Redesigning a minibinder for a putative pre-16S rRNA nuclease

The target is a putative pre-16S rRNA nuclease from candidate phyla bacteria: MNILALDVGTKKTGAALSSDGTTIALDTITHDSVDELVGKILELISERQIDKIVLGLPYLLSGIEGEQAEFVRSVEEKLVSNNIDVILLDERYTTPKSTENDQNKAAACSILAIYEDKQKS

The starting binder is: PRDFTKEEVDEYVGNNPEFLWLREILLNRPLSDTAKSALIIFVRGYADYFGENAEKLIRAIEEAQ

Predicted starting complex, target first:
Amino acid sequence: MNILALDVGTKKTGAALSSDGTTIALDTITHDSVDELVGKILELISERQIDKIVLGLPYLLSGIEGEQAEFVRSVEEKLVSNNIDVILLDERYTTPKSTENDQNKAAACSILAIYEDKQKS
Amino acid sequence: PRDFTKEEVDEYVGNNPEFLWLREILLNRPLSDTAKSALIIFVRGYADYFGENAEKLIRAIEEAQ
């Protein structure tokens, strides 16, 4: 089973792939819109034969969804309308990204690690 | 292969709330090969935070189970 974890931002999305019992950090996806991001995700799904998408959902600490979470839900809607298996993962209390380079990949890997941990009985 | 001890996690990760999820995963054994490789990439991406403990933590993750 190939699982793609995505840490969605408004302009950059971190990506990590679970395949054959290991994790691969993929190149950060750049985009200017929901539609552009979805298009690039659909290409990745085809190229890497992705079976499942895990999206981080960045709730505010209050537990309310803000504009970032609304963007993620728009991405989810379009993926689901394309018959893609999508799971949302609550990102509250995860490690925030800084402006430093390469933390997009690290953030996507944290989403994947948390998802894997939740699959334990 | 060996289990993480709470003392190792306290030493290498500390008690910063931003890394609480990491502490919980390291203590919730066993770690799958997928989780190990994901965690190693994460630690490398945050190497400035972990400092000299980054390599120790990565080695402990590799040896865990």

Every structure and effect on binding here is a computed prediction, not a measurement.

Q: The binder's Asp33 only grazes target Gly21. Is Asp33 to Asn predicted to make the binder stickier?

A: Yes, stickier, and this becomes the running best. Asn33 grazes Gly21 just as lightly, so contacts don't explain the gain, though shedding a negative charge may help.

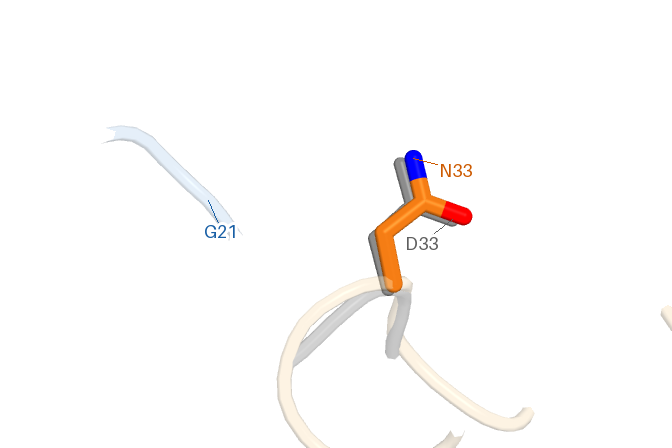
Asp33 to Asn beside target Gly21, with the old side chain gray, the new one orange and target residues blue. Here and below, any dashes link polar atoms that lie close in one sampled model; the text goes by what most predictions agree on, which may be fewer bonds.

Q: Binder loop residue Pro30 makes a backbone hydrogen bond to target Lys120. Is the binder improved by Pro30 to Asp?

A: It appears not; predicted binding worsens sharply. The hydrogen bond disappears, and Asp30 hardly reaches Lys120 despite their opposite charges. Proline's rigid ring probably holds the loop in position.

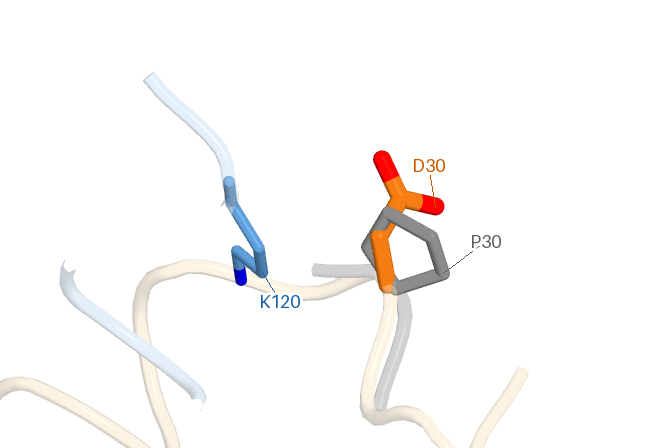
Pro30 to Asp beside target Lys120.

Q: The binder's Glu18 and Phe19 contact target Thr95, Ala38 rests on target Thr23, and Ile41 on target Thr23, Ala25 and Cys109. True or false: Glu18 to Ser, Phe19 to Leu, Ala38 to Phe and Ile41 to Leu together would favor binding.

A: False; they are predicted to disfavor it strongly. No reliable complex emerges. A ring may not fit where alanine sat, but any of the four could be responsible.

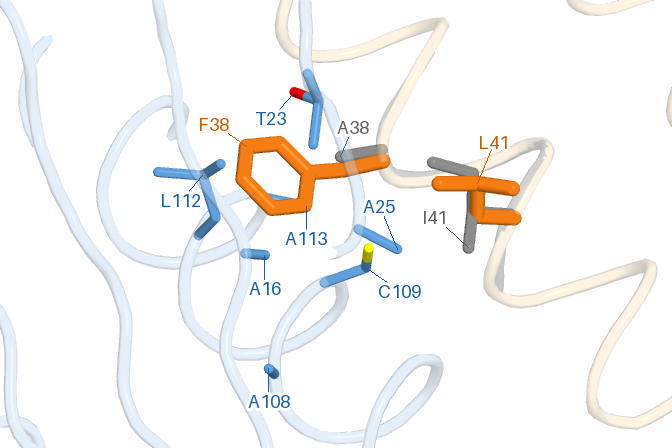
Ala38 to Phe and Ile41 to Leu, overlaid on the earlier pose near target Thr23, Ala25 and Cys109.

Q: Binder Phe19 touches target Thr95, Asn28 and Pro30 hydrogen-bond to target Lys120, and Phe42 lies against target Thr95, Ala106 and Ser110. Do Phe19 to Leu, Asn28 to Lys, Pro30 to Arg and Phe42 to Trp leave affinity intact?

A: No, predicted affinity drops steeply, and the binder's placement becomes uncertain. Plausible causes include losing proline, putting positive charges near Lys120 and enlarging a packed ring.

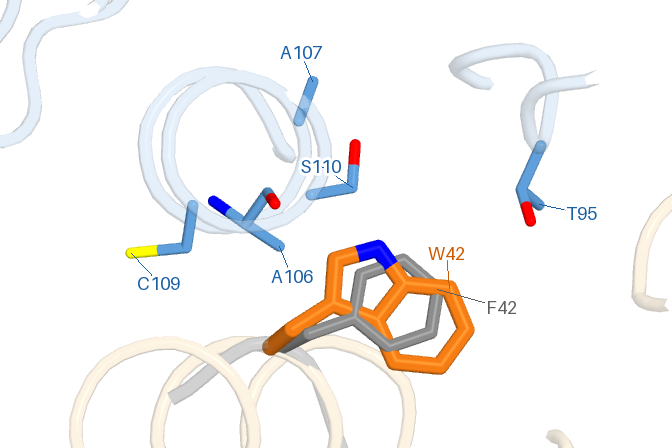
Phe42 to Trp, overlaid on the earlier pose near target Thr95, Ala106 and Ser110.

Q: Ala35, in the binder's third helix, has no steady contact with the target. Tighter or looser binding after Ala35 to Met?

A: Tighter, by prediction, and the running best now carries Met35 alongside Asn33. Methionine reaches target Glu116, Asp117 and Lys120, and binder Ile41 picks up target Ile24. The long, flexible side chain probably fills empty space along the carbon stems of those charged residues.

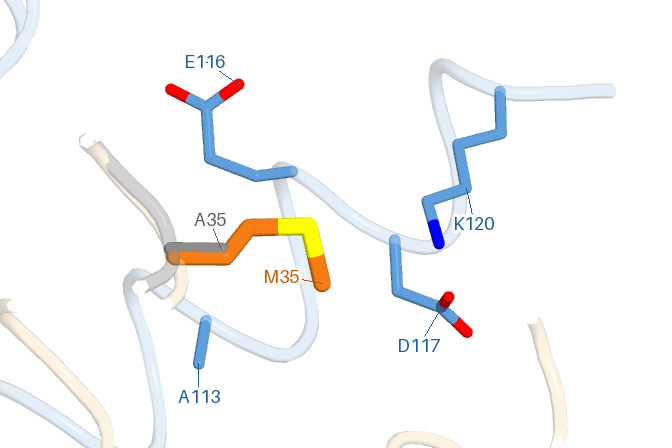
Ala35 to Met beside target Glu116, Asp117 and Lys120.

Q: Binder Ile25 and Asn28 both meet target Asp117, Ile41 covers target Ile24, Ala25 and Cys109, and Tyr46 leans on target Gln103 and Ala106. Is binding lost with Ile25 to Tyr, Asn28 to Asp, Ile41 to Trp and Tyr46 to Trp?

A: Yes, predicted binding declines severely, with no convincing arrangement of the pair. Larger rings may crowd the interface, and Asp28 could repel Asp117, but these effects cannot be separated.

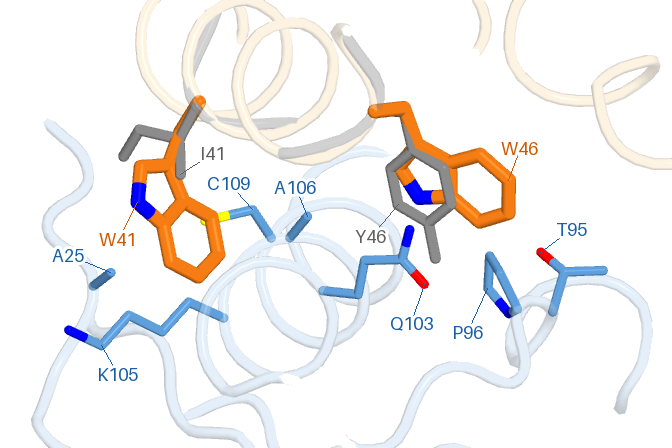
Ile41 to Trp and Tyr46 to Trp, overlaid on the earlier pose near target Ala25, Gln103, Ala106 and Cys109.

Q: Binder Ala38 nestles against target Thr23 and Cys109. Does Ala38 to Gln make the binder stickier?

A: No, it is predicted to be far less sticky. This substitution alone leaves the binder without a dependable position, suggesting too little room for a long, polar side chain.

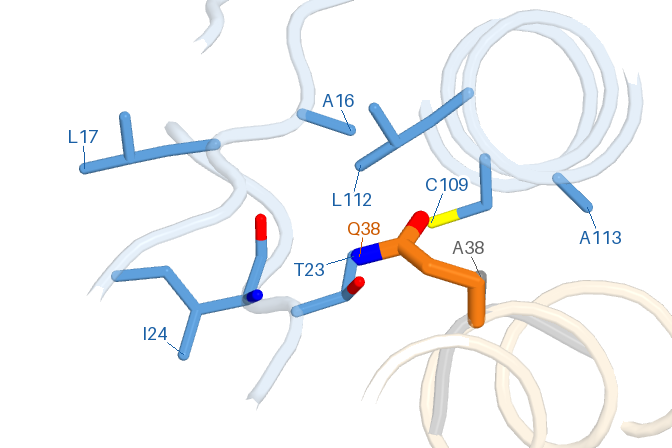
Ala38 to Gln, overlaid on the earlier pose near target Thr23 and Cys109.

Q: Binder Glu18 touches target Thr95, Trp21 covers target Ser110 and Ile114, Ile41 meets target Cys109, and Tyr46 meets target Ala106. Is the binder improved by Glu18 to Gln, Trp21 to Asn, Ile41 to Thr and Tyr46 to Leu?

A: It appears not; predicted binding is much worse and the docking unreliable. Together the substitutions remove considerable hydrophobic surface, a likely cause.

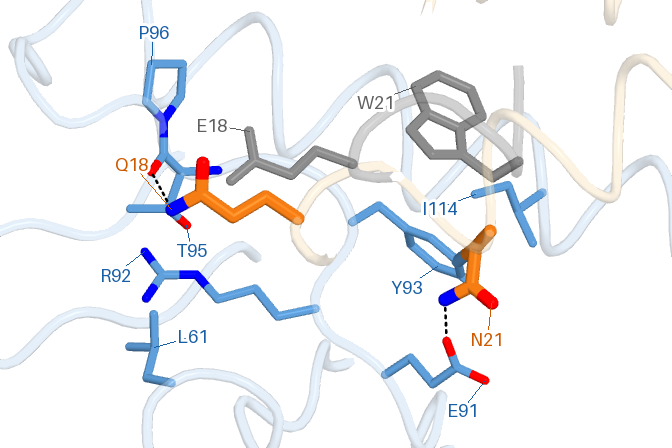
Trp21 to Asn and Glu18 to Gln near target Tyr93, Thr95 and Ile114.

Q: Binder Ser37 hydrogen-bonds to target Thr22 and the backbone of Thr23. True or false: relative to the running best, Ser37 to Gln would favor binding.

A: False; it is predicted to disfavor binding. Gln37 keeps only the Thr23 bond, and binder Thr34 loses its bonds to the backbone of target Gly21 and Thr22 while gaining one to Glu116. The longer side chain seems to unsettle Thr34.

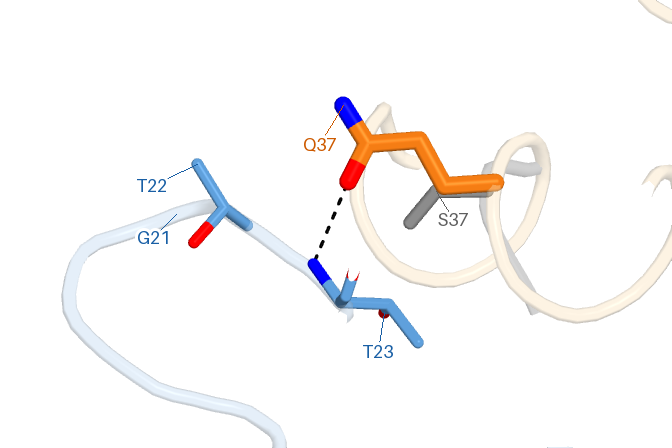
Ser37 to Gln beside target Gly21, Thr22 and Thr23.

Q: Binder loop residue Arg29 only brushes target Lys120. Does Arg29 to Gln leave affinity intact?

A: No, predicted affinity falls a long way. Gln29 also just brushes Lys120, but binder Asn28 loses its hydrogen bond to target Asp117, and Met35 slips off Lys120. Arginine may support the loop's shape, so a residue with little contact can still matter.

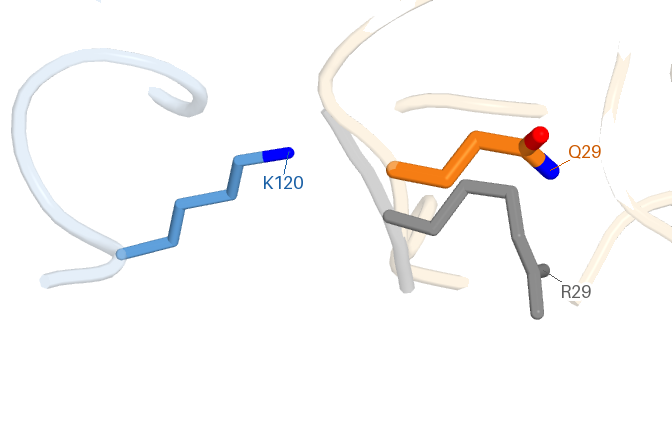
Arg29 to Gln beside target Lys120.

Q: Binder Ile25 and Leu39 press on target Ala113, Leu31 skims target Lys120, and Phe42 covers target Ala106 and Ser110. Tighter or looser after Ile25 to Leu, Leu31 to Ser, Leu39 to Ile and Phe42 to Leu?

A: Much looser in the prediction, which finds no trustworthy fit. Three swaps stay hydrophobic, so shape may matter, although Ser31 could instead weaken the binder's own fold.

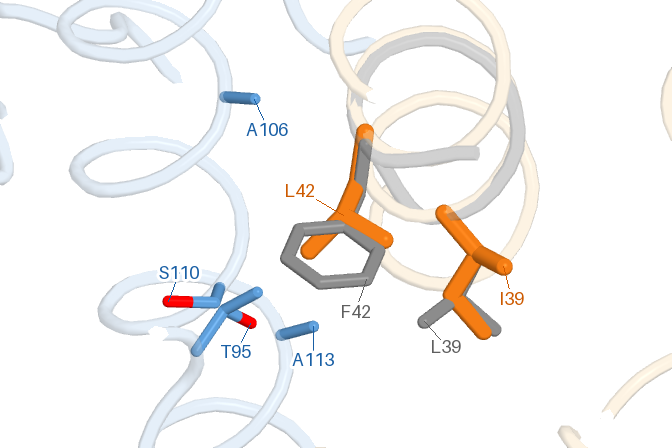
Phe42 to Leu and Leu39 to Ile near target Ala106, Ser110 and Ala113.

Q: Binder Glu18 touches target Thr95, Arg29 brushes target Lys120, Ala38 meets target Thr23 and Cys109, and Leu39 meets target Ala113. Is binding lost with Glu18 to Gln, Arg29 to Trp, Ala38 to Gly and Leu39 to Glu?

A: Yes, predicted binding declines heavily, and no clear complex forms. Glycine can loosen a helix, glutamate suits hydrophobic packing poorly, and Arg29 already looks sensitive. Any could contribute.

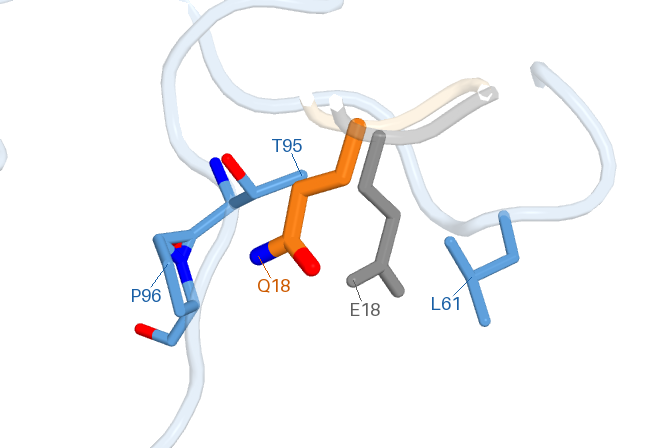
Glu18 to Gln, overlaid on the earlier pose near target Thr95 and Pro96.

Q: Binder Thr34 hydrogen-bonds along target Gly21 to Thr23 and rests against target Glu116. Does Thr34 to Ser make the binder stickier?

A: No, about equally sticky by prediction, so Thr34 stays. Serine keeps a hydroxyl and bonds to target Ser18, Thr23 and Glu116, while binder Ser37 loses its bond to the Thr23 backbone. The gains and losses may cancel.

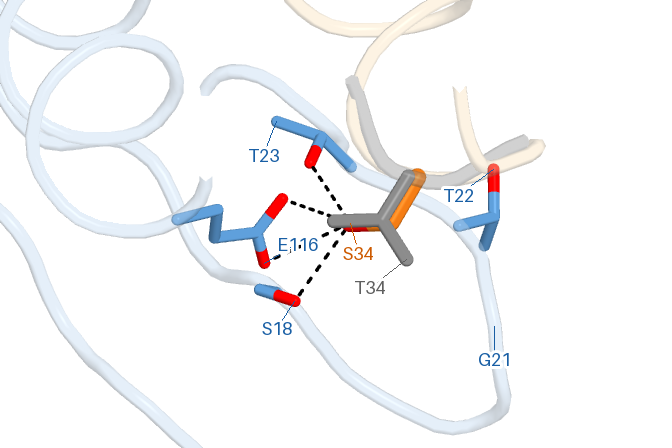
Thr34 to Ser among target Ser18, Gly21, Thr22, Thr23 and Glu116.

Q: Binder Glu18 lies against target Thr95. Is the binder improved by Glu18 to Lys?

A: It appears not; predicted binding barely changes, and the running best stands. Lys18 touches target Pro96 and bonds to Thr95 through its backbone, which may be why reversing the charge matters little.

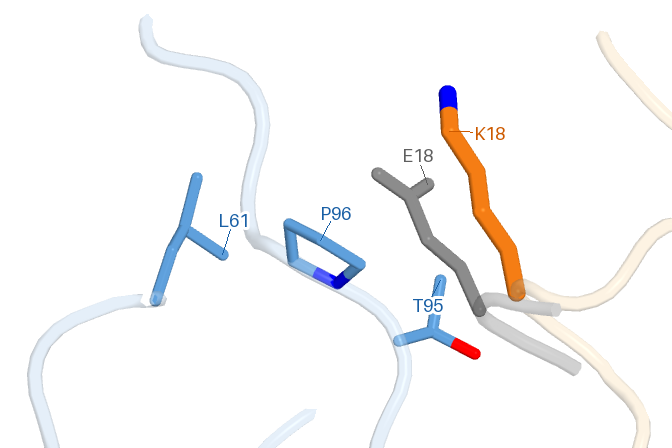
Glu18 to Lys beside target Thr95 and Pro96.

Q: Binder Met35 lies across target Glu116, Asp117 and Lys120. True or false: Met35 to Tyr would favor binding.

A: False; it is predicted to disfavor binding greatly, leaving no credible docking. A site that accepts alanine and prefers methionine probably cannot accommodate a broad, rigid ring.

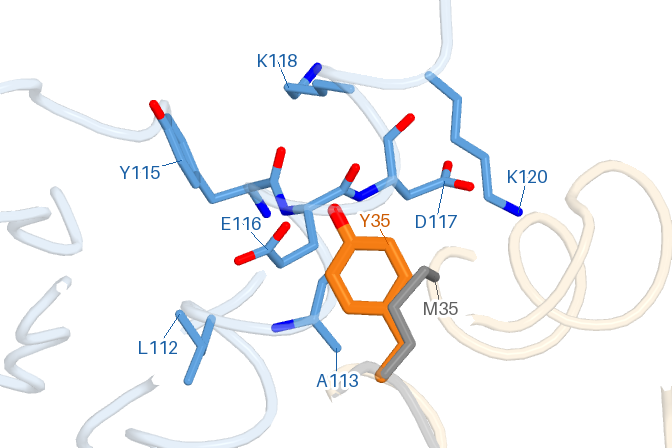
Met35 to Tyr, overlaid on the earlier pose near target Glu116, Asp117 and Lys120.

Q: Binder Thr34 bonds to target Gly21 through Thr23, Leu39 touches target Ala113, and Phe42 and Tyr46 share target Ala106. Do Thr34 to Val, Leu39 to Met, Phe42 to Leu and Tyr46 to Ile leave affinity intact?

A: No, predicted affinity plunges and the binder's position is unresolved. A bonding hydroxyl and two aromatic rings go at once, so no single loss can be blamed.

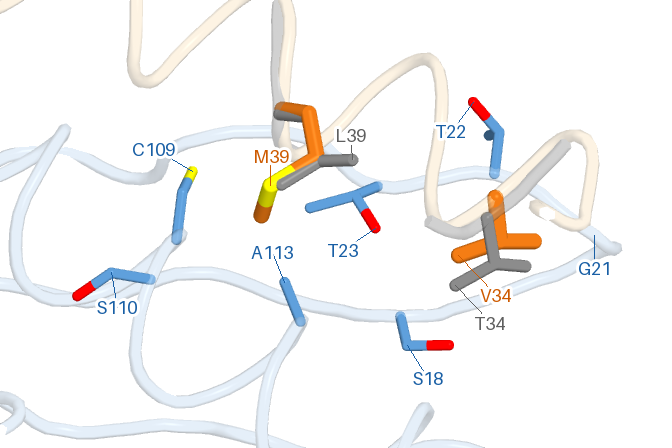
Thr34 to Val and Leu39 to Met, overlaid on the earlier pose near target Gly21, Thr22, Thr23 and Ala113.

Q: Binder Ala38 sits against target Thr23 and Cys109. Tighter or looser after Ala38 to Val?

A: Far looser, as modelled, without a reliable complex. Since hydrophobic valine fares as badly as polar glutamine, size is the likely constraint.

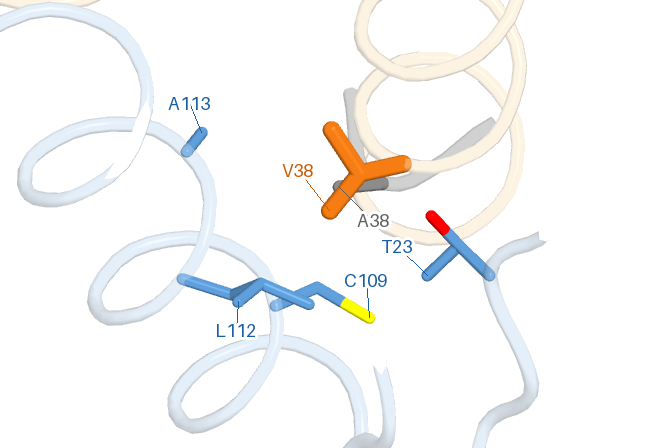
Ala38 to Val near target Thr23, Cys109, Leu112 and Ala113.

Q: Binder Lys6 has no steady target contact, Glu18 touches target Thr95, and Thr34 and Ser37 bond to target Thr22 and Thr23. Is binding lost with Lys6 to Glu, Glu18 to Lys, Thr34 to Ser and Ser37 to Gln?

A: No, binding is predicted to gain, and all four join the running best. Ser34 bonds to target Ser18, Thr23 and Glu116, while Gln37 rests on Thr22 and bonds to the Thr23 backbone. New hydrogen bonds link binder Asn33 to target Gly21, Gly45 to target Gln103, and Tyr46 to target Thr95. Glu6 makes no steady contact.

Separately, Lys18 and Ser34 were neutral and Gln37 was harmful. Perhaps the smaller Ser34 makes room for Gln37, but Glu6 is untested alone, and the credit belongs to the combination.

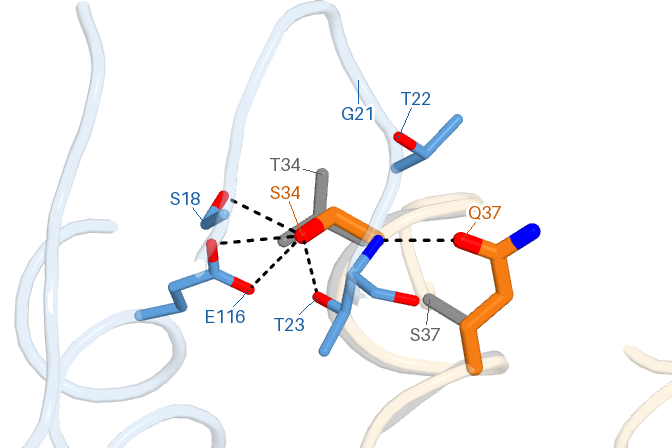
Thr34 to Ser and Ser37 to Gln among target Ser18, Gly21, Thr22, Thr23 and Glu116.

Q: Binder Lys18 and Phe42 contact target Thr95, Tyr46 bonds to the backbone of target Thr95 and Pro96, and Asp48 grazes target Asn101. Do Lys18 to Glu, Phe42 to Tyr, Tyr46 to Phe and Asp48 to Pro make the binder stickier?

A: No, far less sticky in the prediction. Phe46 keeps its packing but loses the hydrogen bonds, Tyr42 leaves Thr95, Glu18 loosens its hold, and Pro48 has no steady contact. Binder Trp21 also loses its Thr95 bond. A weaker grip on this target loop is the likely cause, though no substitution is isolated.

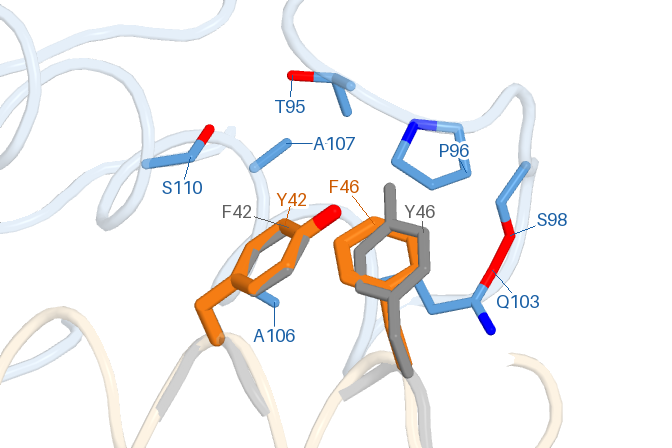
Tyr46 to Phe and Phe42 to Tyr near target Thr95, Pro96, Ala106 and Ser110.

The best design overall carries Glu6, Lys18, Asn33, Ser34, Met35 and Gln37. It has a confidently modelled interface and is predicted to bind far better than the start: PRDFTEEEVDEYVGNNPKFLWLREILLNRPLSNSMKQALIIFVRGYADYFGENAEKLIRAIEEAQ

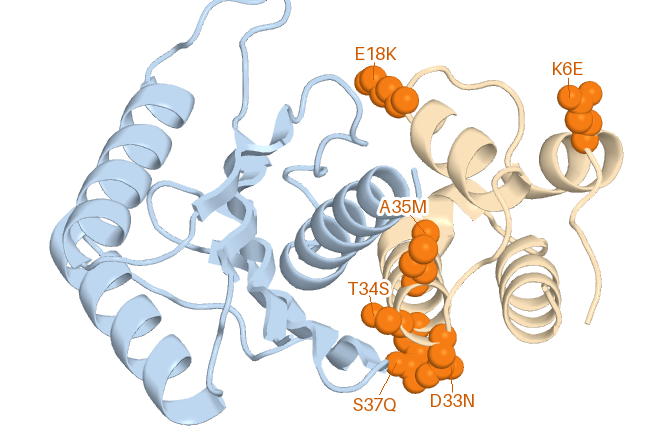
The final complex, with the target pale blue, the binder pale orange and side chains that differ from the start as orange spheres.

The predictions favor a close hydrophobic fit along the target helix from Ala106 to Ile114, supplied by binder Trp21, Ile25, Leu39, Ile41 and Phe42. These were only changed in groups, so their individual importance is uncertain. The evidence is more direct for tiny alanine at binder position 38 and flexible methionine at 35.

Around that center, the predictions favor polar partners. Binder Asn33, a small hydroxyl side chain at 34 and Gln37 meet target Gly21 to Thr23, with Gln37 favored only in the combination that includes Ser34. Binder Trp21 and Tyr46 hydrogen-bond to the target's Thr95 loop, where binder position 18 tolerates either charge. The binder loop of Asn28, Arg29 and Pro30, facing target Asp117 and Lys120, looks best left intact. The changes to avoid are extra bulk at 38, an aromatic ring at 35, replacing Arg29 or Pro30, and swapping several packed side chains at once.